The target was the B5 domain of the beta subunit of phenylalanine–tRNA ligase from Rhodospirillum rubrum. Its site was a surface of helices and adjoining loops, and the binder was an antibody Fv. The structures and changes in binding described here were all predicted, and none was measured.

Target sequence: VWRRTIALRPARVARLGGVAVERAEMVAKLRALGCTVEDDGAEALRVDPPSWRVDIGAEHDLIEEVVRLHGFDLVPA

Starting design: VH: QVQLVQSGAEVKKPGASVKVSCKAFGYTFTSGYIHWVRQAPGQGLEWVGWINLSNGGTKYAQKFQGRVTMTRDTSISTAYMELSRLRSDDTAVYYCARGTLIRPYMRLDVWGQGTMVTVSS VL: DIQMTQSPSSVSASVGDRVTIACRASQDIKSYLNWYQQRPGKAPQLLIYAASSLQSGVPSRFSGSGSGTDFTLTINSLQPEDFATYYCQQNYQPSSTFGGGTKLEIK

Predicted complex (target, then binder):
Amino acid sequence: VWRRTIALRPARVARLGGVAVERAEMVAKLRALGCTVEDDGAEALRVDPPSWRVDIGAEHDLIEEVVRLHGFDLVPA
Amino acid sequence: QVQLVQSGAEVKKPGASVKVSCKAFGYTFTSGYIHWVRQAPGQGLEWVGWINLSNGGTKYAQKFQGRVTMTRDTSISTAYMELSRLRSDDTAVYYCARGTLIRPYMRLDVWGQGTMVTVSS
Amino acid sequence: DIQMTQSPSSVSASVGDRVTIACRASQDIKSYLNWYQQRPGKAPQLLIYAASSLQSGVPSRFSGSGSGTDFTLTINSLQPEDFATYYCQQNYQPSSTFGGGTKLEIK
Repeated sequence: VWRRTIALRPARVARLGGVAVERAEMVAKLRALGCTVEDDGAEALRVDPPSWRVDIGAEHDLIEEVVRLHGFDLVPA
Repeated sequence: QVQLVQSGAEVKKPGASVKVSCKAFGYTFTSGYIHWVRQAPGQGLEWVGWINLSNGGTKYAQKFQGRVTMTRDTSISTAYMELSRLRSDDTAVYYCARGTLIRPYMRLDVWGQGTMVTVSS
Repeated sequence: DIQMTQSPSSVSASVGDRVTIACRASQDIKSYLNWYQQRPGKAPQLLIYAASSLQSGVPSRFSGSGSGTDFTLTINSLQPEDFATYYCQQNYQPSSTFGGGTKLEIK
């Protein structure tokens, strides 16, 4: 199965998404979505979307998902 | 085995308020969502809103904003929907439904039996 | 809000027929679409979530397809208990919406 790693810059979630979401919360939300997320402290997160989400191919798609999950008040376990 | 049981039918005058209860059985009522959906006689389903059981956060359909309040009491596994300033066109069956996320797909997998609310002048 | 449009509003069919029901979203909702069945006098029941995932306990004659804006529910080999009204629902946005429903009647 083809895998892709997308760089997600947390500052862009606020700038383009219009919401304030903490970095750790972004990681938790993306993992709840089924993504593999590597957070090494760099400016960008390294995100591998799940194989069944062929619609997630770019940073913008990840921003949309973070914003959407934020709108549900989702607190991932 | 999982079940939602709603309070009984209500008859109200225009301008009054109604509070419908939805008690859960057979699962832990501490996470997930309760959605409220109504259906006027002979009409389709209309989403009213949801409450997030873990934190009490809510989202309401725009047409109900300012008239609806959703709450929950996790200690008795019960959700409530209160609708104020009732009008005759609020006459409907009001359903509660459990909303569950399966990464990240919200679905309404268990429904209550419905509560008929009749608003007549 | 995202508008959900179902077609047809009603359809007549016989036991054993194959029926398709359409649902169209006013914007891209990916695969965040559910289908529900409501028999007369009863509460709705979930059939399909995530556009194509069959809910536990739902017969395999039901299937869903589509993504983006155009979605289809298919019922193969209709049974007497399938005569009901069917609703699609988007859960892409936190503010959900239902389609207007499709009534499936016995011919």

Numbering is sequential along each chain, rather than by an antibody scheme. Binder residues are marked VH or VL, and unmarked residues belong to the target.

At the start, VH Y33, VH W50, VH M106 and VL P94 surrounded the target's F72, while CDR-H3 reached L33, R68 and L74. VL K30, VL Y32 and VL Y92 faced a charged patch made up of R53, D55, E64, E65 and R68. Each variant was made from the best design so far and compared with it.

The first variant carried VH R103F, replacing a CDR-H3 arginine that only grazed A32, L33 and G34. The predicted effect was positive, and the mutation was kept. The phenylalanine settled against A32, L33 and L69, a nonpolar patch that probably suited a ring better than a charge. Elsewhere, VH P104 gained a backbone hydrogen bond to R68, and VL K30 a salt bridge to D61.

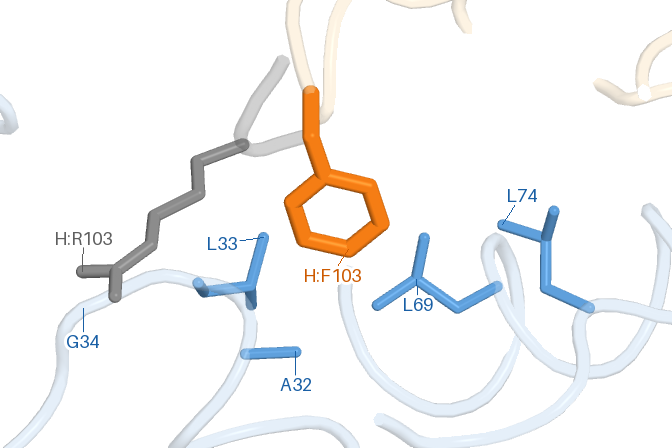
VH R103F is shown with the old side chain in gray, the new one in orange, and target residues A32, L33, G34, L69 and L74 in blue. Here and below, any dashes link polar atoms that lie close in one sampled model; the description keeps to bonds found in a majority of the models.

VL Y32D was paired with VL P94Y. The CDR-L1 tyrosine had hydrogen-bonded to R53 and E65 and leaned on R68, while the CDR-L3 proline had rested on G71 and F72. The predicted effect was strongly negative, and no reliable binding mode emerged. Aspartate may have been repelled by E65, and the new tyrosine may have been too bulky.

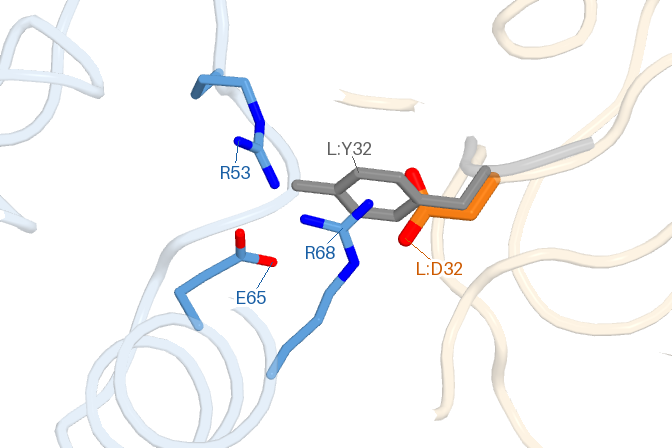
VL Y32D is laid onto the earlier design's pose, beside R53, E65 and R68.

VL K30R exchanged a CDR-L1 lysine that lay against D55 and formed salt bridges with D61 and E64. The predicted effect was about neutral, and lysine stayed. Arginine kept those bridges and added one to D55, but it approached the positive R53, and the backbone hydrogen bonds from VL N91 and VL Y92 to R68 disappeared. Gains and losses plausibly cancelled.

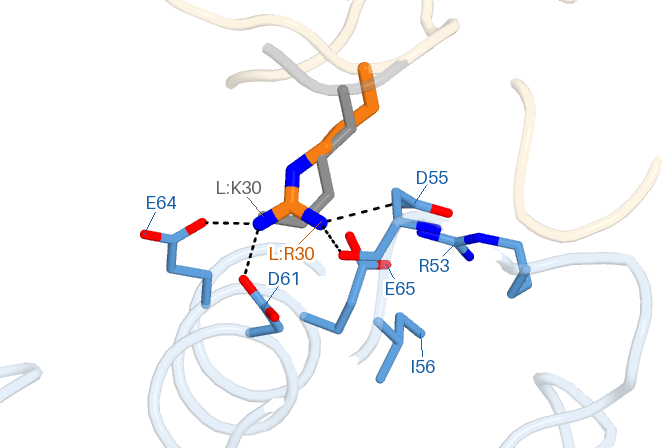
VL K30R is shown among R53, D55, D61, E64 and E65.

VH M106R and VL K30S together changed the CDR-H3 methionine touching F72 and the lysine paired with D61 and E64. Their predicted effect was sharply negative, leaving the Fv's placement uncertain. Burying a charge beside F72 and giving up the salt bridges could each have contributed.

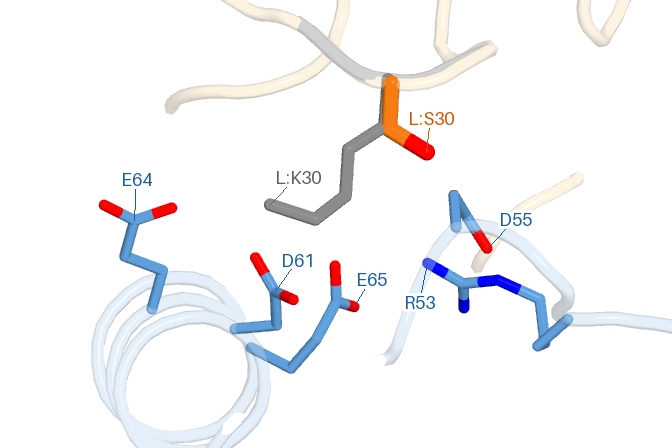
VL K30S is superimposed on the earlier design's pose, near D55, D61 and E64.

In the next variant, VH W50N replaced a CDR-H2 tryptophan lying against F72, and VL P94F replaced the proline on G71 and F72. A large negative effect was predicted, with no dependable structure. Shrinking one wall around F72 while enlarging another may have spoiled the fit.

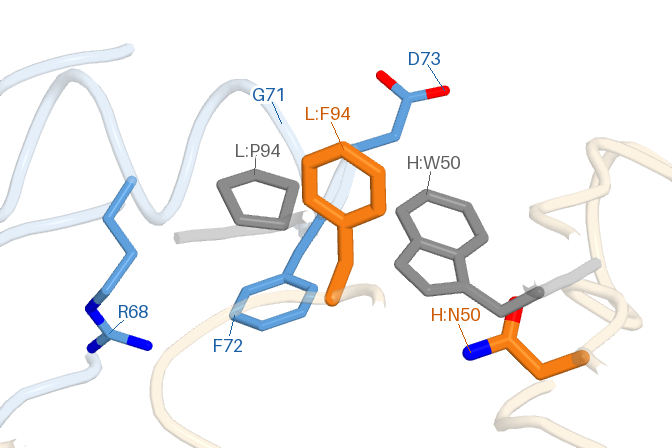
VH W50N and VL P94F are shown with R68, G71, F72 and D73.

VL K30R was then combined with VL P94L, changing the lysine at the acidic patch and the proline beside G71 and F72. The predicted effect was strongly negative, and the complex could not be modelled with confidence. Because VL K30R alone had been neutral, the leucine was the likelier cause.

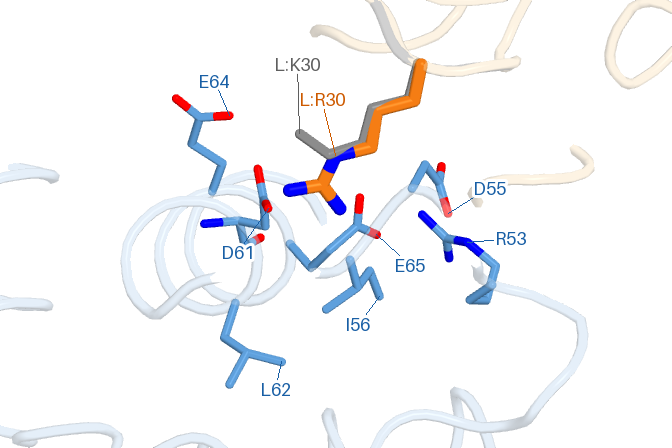
VL K30R is laid onto the earlier design's pose, facing R53, D55, D61 and E64.

VL Y92D came with VL P94V. This CDR-L3 tyrosine had contacted E64 and R68 through both packing and hydrogen bonds, near the proline's seat on G71 and F72. Together the mutations had a large negative predicted effect and gave no trustworthy pose. Aspartate probably sacrificed packing while putting a negative charge beside E64.

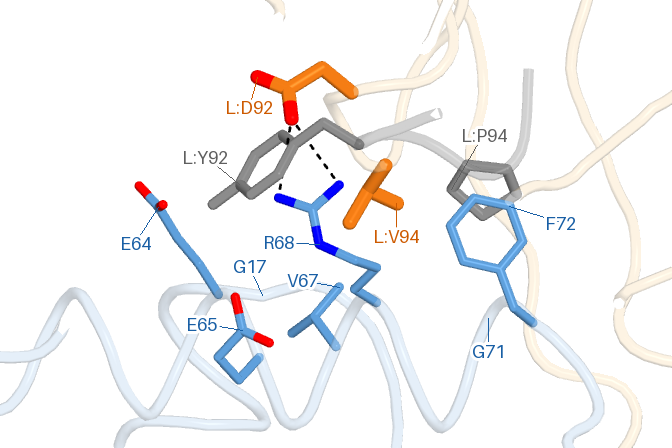
VL Y92D and VL P94V are shown near E64, R68, G71 and F72.

VL P94V by itself altered only the proline on G71 and F72. The predicted effect was negative, though less so than for the pair, suggesting that VL Y92D had added harm. Valine touched the same residues, but VL N91 and VL Y92 lost their backbone hydrogen bonds to R68. The neutral VL K30R had lost these too, so they were an incomplete explanation; proline's rigidity may also have mattered.

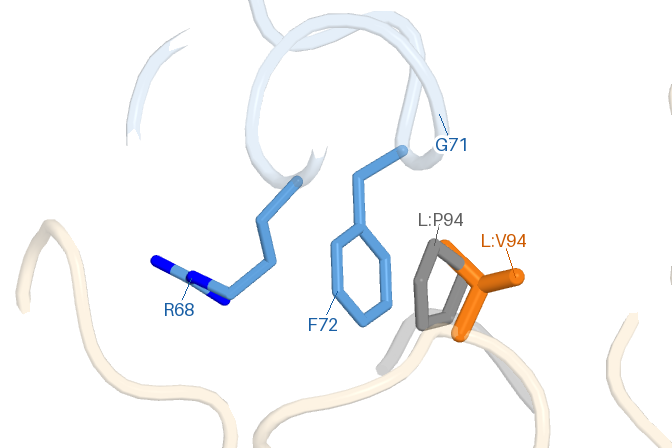
VL P94V is shown beside R68, G71 and F72.

VL Y32K and VL Y92K replaced the tyrosines that flanked R68 and between them hydrogen-bonded to R53, E64 and E65. The predicted effect was heavily negative, with no well-defined complex. Although lysines might pair with the glutamates, they would also face the target's arginines, and they lacked flat rings to lay against R68.

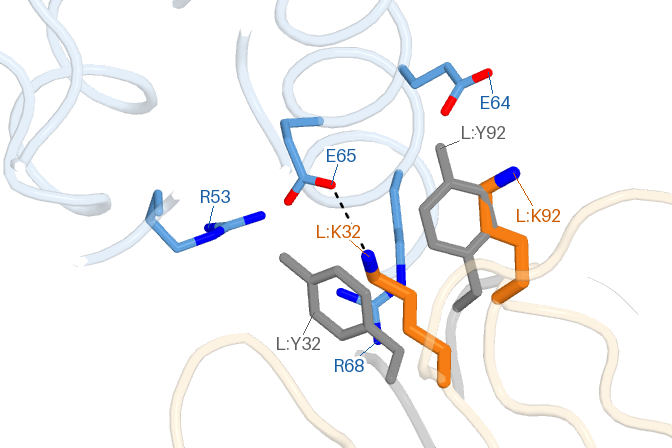
VL Y32K and VL Y92K are shown with R53, E64, E65 and R68.

At the rim, VH N55E in CDR-H2 and VH Y105R in CDR-H3 changed residues that merely brushed D73 and R53, respectively. The prediction was a large negative effect, without a reliable pose. Each mutation placed a charge near a like charge on the target, making repulsion a reasonable guess.

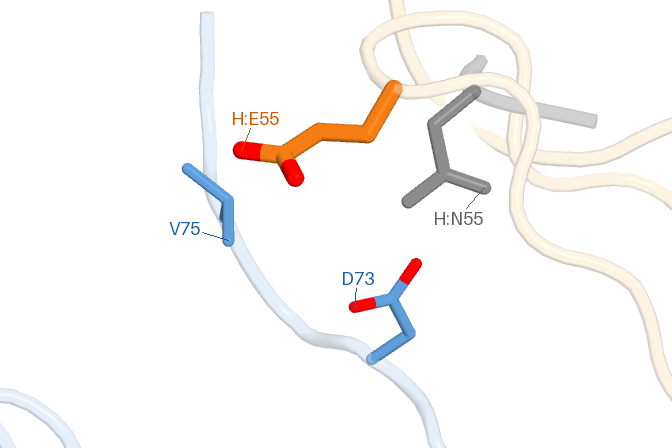
VH N55E is shown next to D73 and V75.

VH Y33F and VL Y92F each removed a hydroxyl. The first tyrosine, in CDR-H1, had hydrogen-bonded to the backbone of F72, and the second to E64. The predicted effect was positive, and both mutations were carried forward. VH F33 lay against F72 and L74, while VL F92 stayed on E64 and kept its backbone bond to R68. VH N52 gained a hydrogen bond to the F72 backbone, and VL K30 a salt bridge to E65. One or both hydroxyls may not have repaid the cost of leaving water.

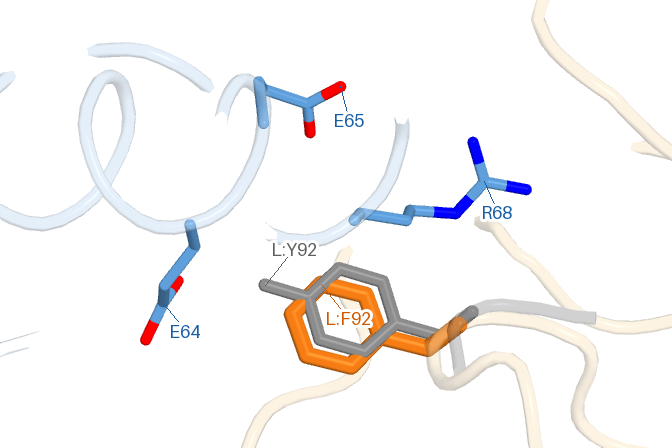
VL Y92F is shown with E64, E65 and R68.

VH F33Y restored the hydroxyl to the ring on F72 and L74, while VL S31K replaced a CDR-L1 serine in faint contact with D55. This combination had a negative predicted effect. The tyrosine regained its hydrogen bond, the lysine hardly reached D55, and VL N91 and VL F92 lost their backbone bonds to R68. The result fitted a preference for VH F33, but either mutation could have been responsible.

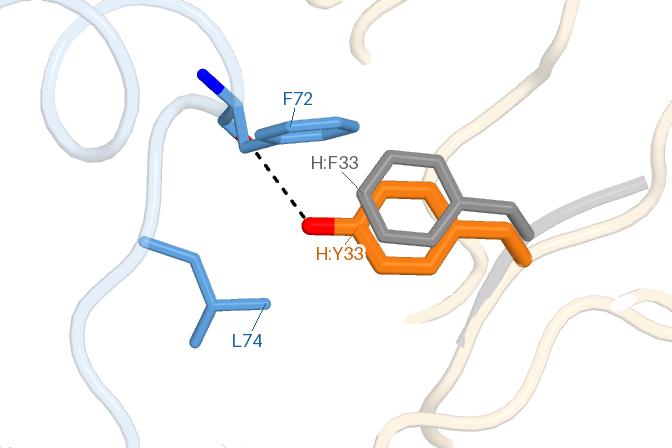
VH F33Y is shown beside F72 and L74.

VL S31N changed only that serine at the edge of D55. Its predicted effect was negative. Asparagine made no persistent contact with the target, and so small a change in contacts did not explain the outcome.

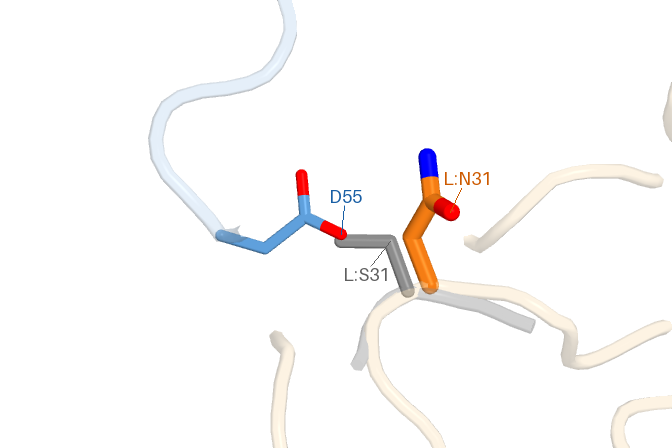
VL S31N is shown near D55.

VH F103L and VL Y32W replaced the phenylalanine on A32, L33 and L69 and the tyrosine bonded to R53 and E65. A strongly negative effect was predicted. Leucine reached only A32, and tryptophan lay against R53 and R68 without the tyrosine's hydrogen bonds. The VH P104 bond to R68 and the VL K30 bridge to E65 also went. These losses apparently outweighed new hydrogen bonds from CDR-H2 to the D73 backbone.

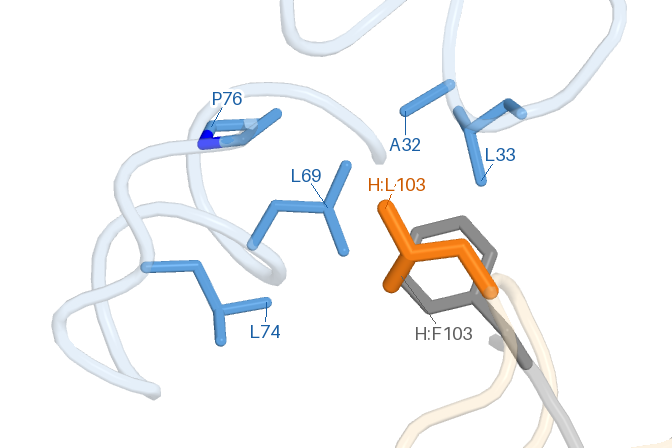
VH F103L is shown with A32, L33, L69, L74 and P76.

VH F103R returned arginine to the position covering A32, L33 and L69. The predicted effect was large and negative. Arginine left those residues and rested on W52, which supported the inference that nonpolar packing made the phenylalanine valuable.

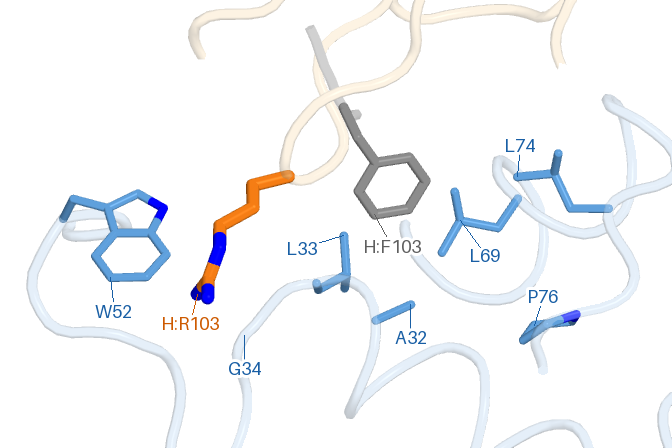
VH F103R is shown among A32, L33, G34, W52 and L69.

VH P104G was tried with VL N91H. Both old residues, in CDR-H3 and CDR-L3 respectively, had hydrogen-bonded to R68 through their backbones, and the proline had also touched L33. The predicted effect was positive, making this the best design so far. Both backbone bonds survived. VH N55 now met V75 and the D73 backbone, VH L101 moved from L74 to F72, and VH F33 lost contact with L74. Glycine may have let CDR-H3 settle differently, but its contribution could not be separated from the histidine's.

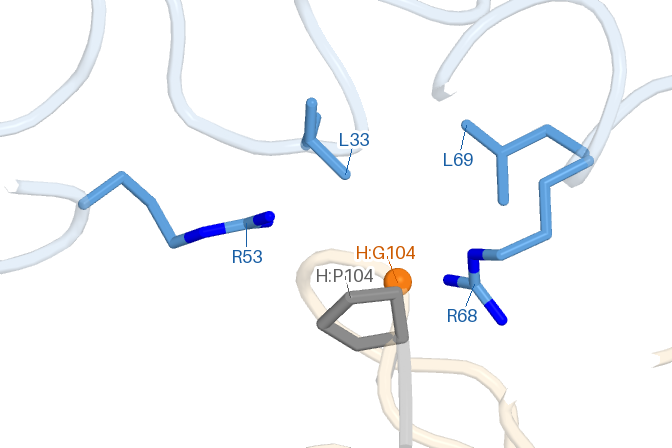
VH P104G is shown with L33, R53, R68 and L69.

VH F103H and VH G104Y changed neighbours in CDR-H3. The phenylalanine now lay on L33, G34 and W52, with a backbone hydrogen bond to A32, while the glycine bonded to R68. The predicted effect was strongly negative. Histidine retained only W52, whereas tyrosine kept the R68 bond and spread over A32, L33, L69 and L74. It may have displaced its more polar neighbour from the patch without making up for the loss.

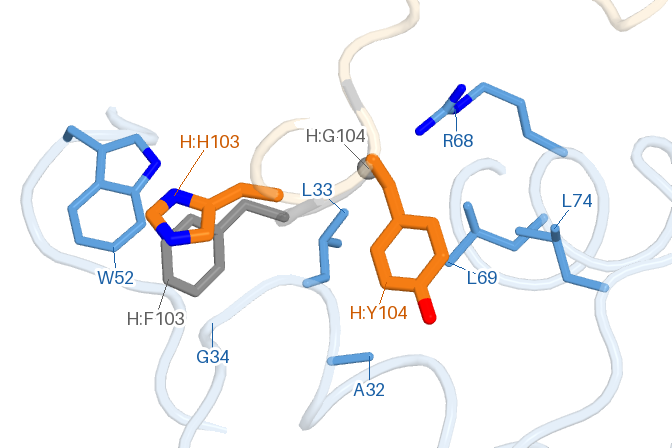
VH F103H and VH G104Y are shown with A32, L33, W52, R68, L69 and L74.

The best design overall combined VH Y33F, VH R103F, VH P104G, VL N91H and VL Y92F. Their joint predicted effect relative to the start was strongly positive, and the interface was modelled with confidence.

Final design: VH: QVQLVQSGAEVKKPGASVKVSCKAFGYTFTSGFIHWVRQAPGQGLEWVGWINLSNGGTKYAQKFQGRVTMTRDTSISTAYMELSRLRSDDTAVYYCARGTLIFGYMRLDVWGQGTMVTVSS VL: DIQMTQSPSSVSASVGDRVTIACRASQDIKSYLNWYQQRPGKAPQLLIYAASSLQSGVPSRFSGSGSGTDFTLTINSLQPEDFATYYCQQHFQPSSTFGGGTKLEIK

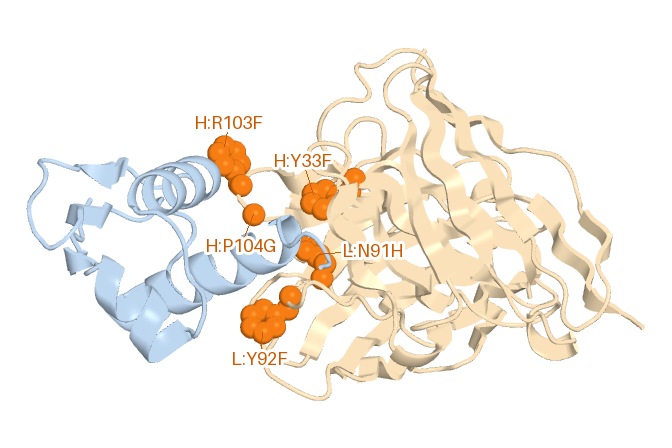
The whole final complex is shown with the target in pale blue, the binder in pale orange, and side chains that differ from the start as orange spheres.

The predictions favored a nonpolar enclosure for F72, formed by VH F33, VH W50, VH L101 and VH M106, with proline at VL 94 beside G71. At VH 103, near L33, they preferred phenylalanine to arginine, the preference best supported by single mutations. On the charged patch, they favored lysine or arginine at VL 30 for the acidic residues and tyrosine at VL 32 for both hydrogen bonding and packing. R68 was also held by the ring of VL F92 and the backbones of VH G104 and VL H91, although these mutations were only tested in pairs.

They disfavored valine at VL 94 and asparagine at VL 31. On the weaker evidence of paired mutations, they also argued against bulky residues at VL 94 or VH 104, charges in place of the aromatic rings around R68, small polar or charged residues around F72, and like charges meeting at the rim.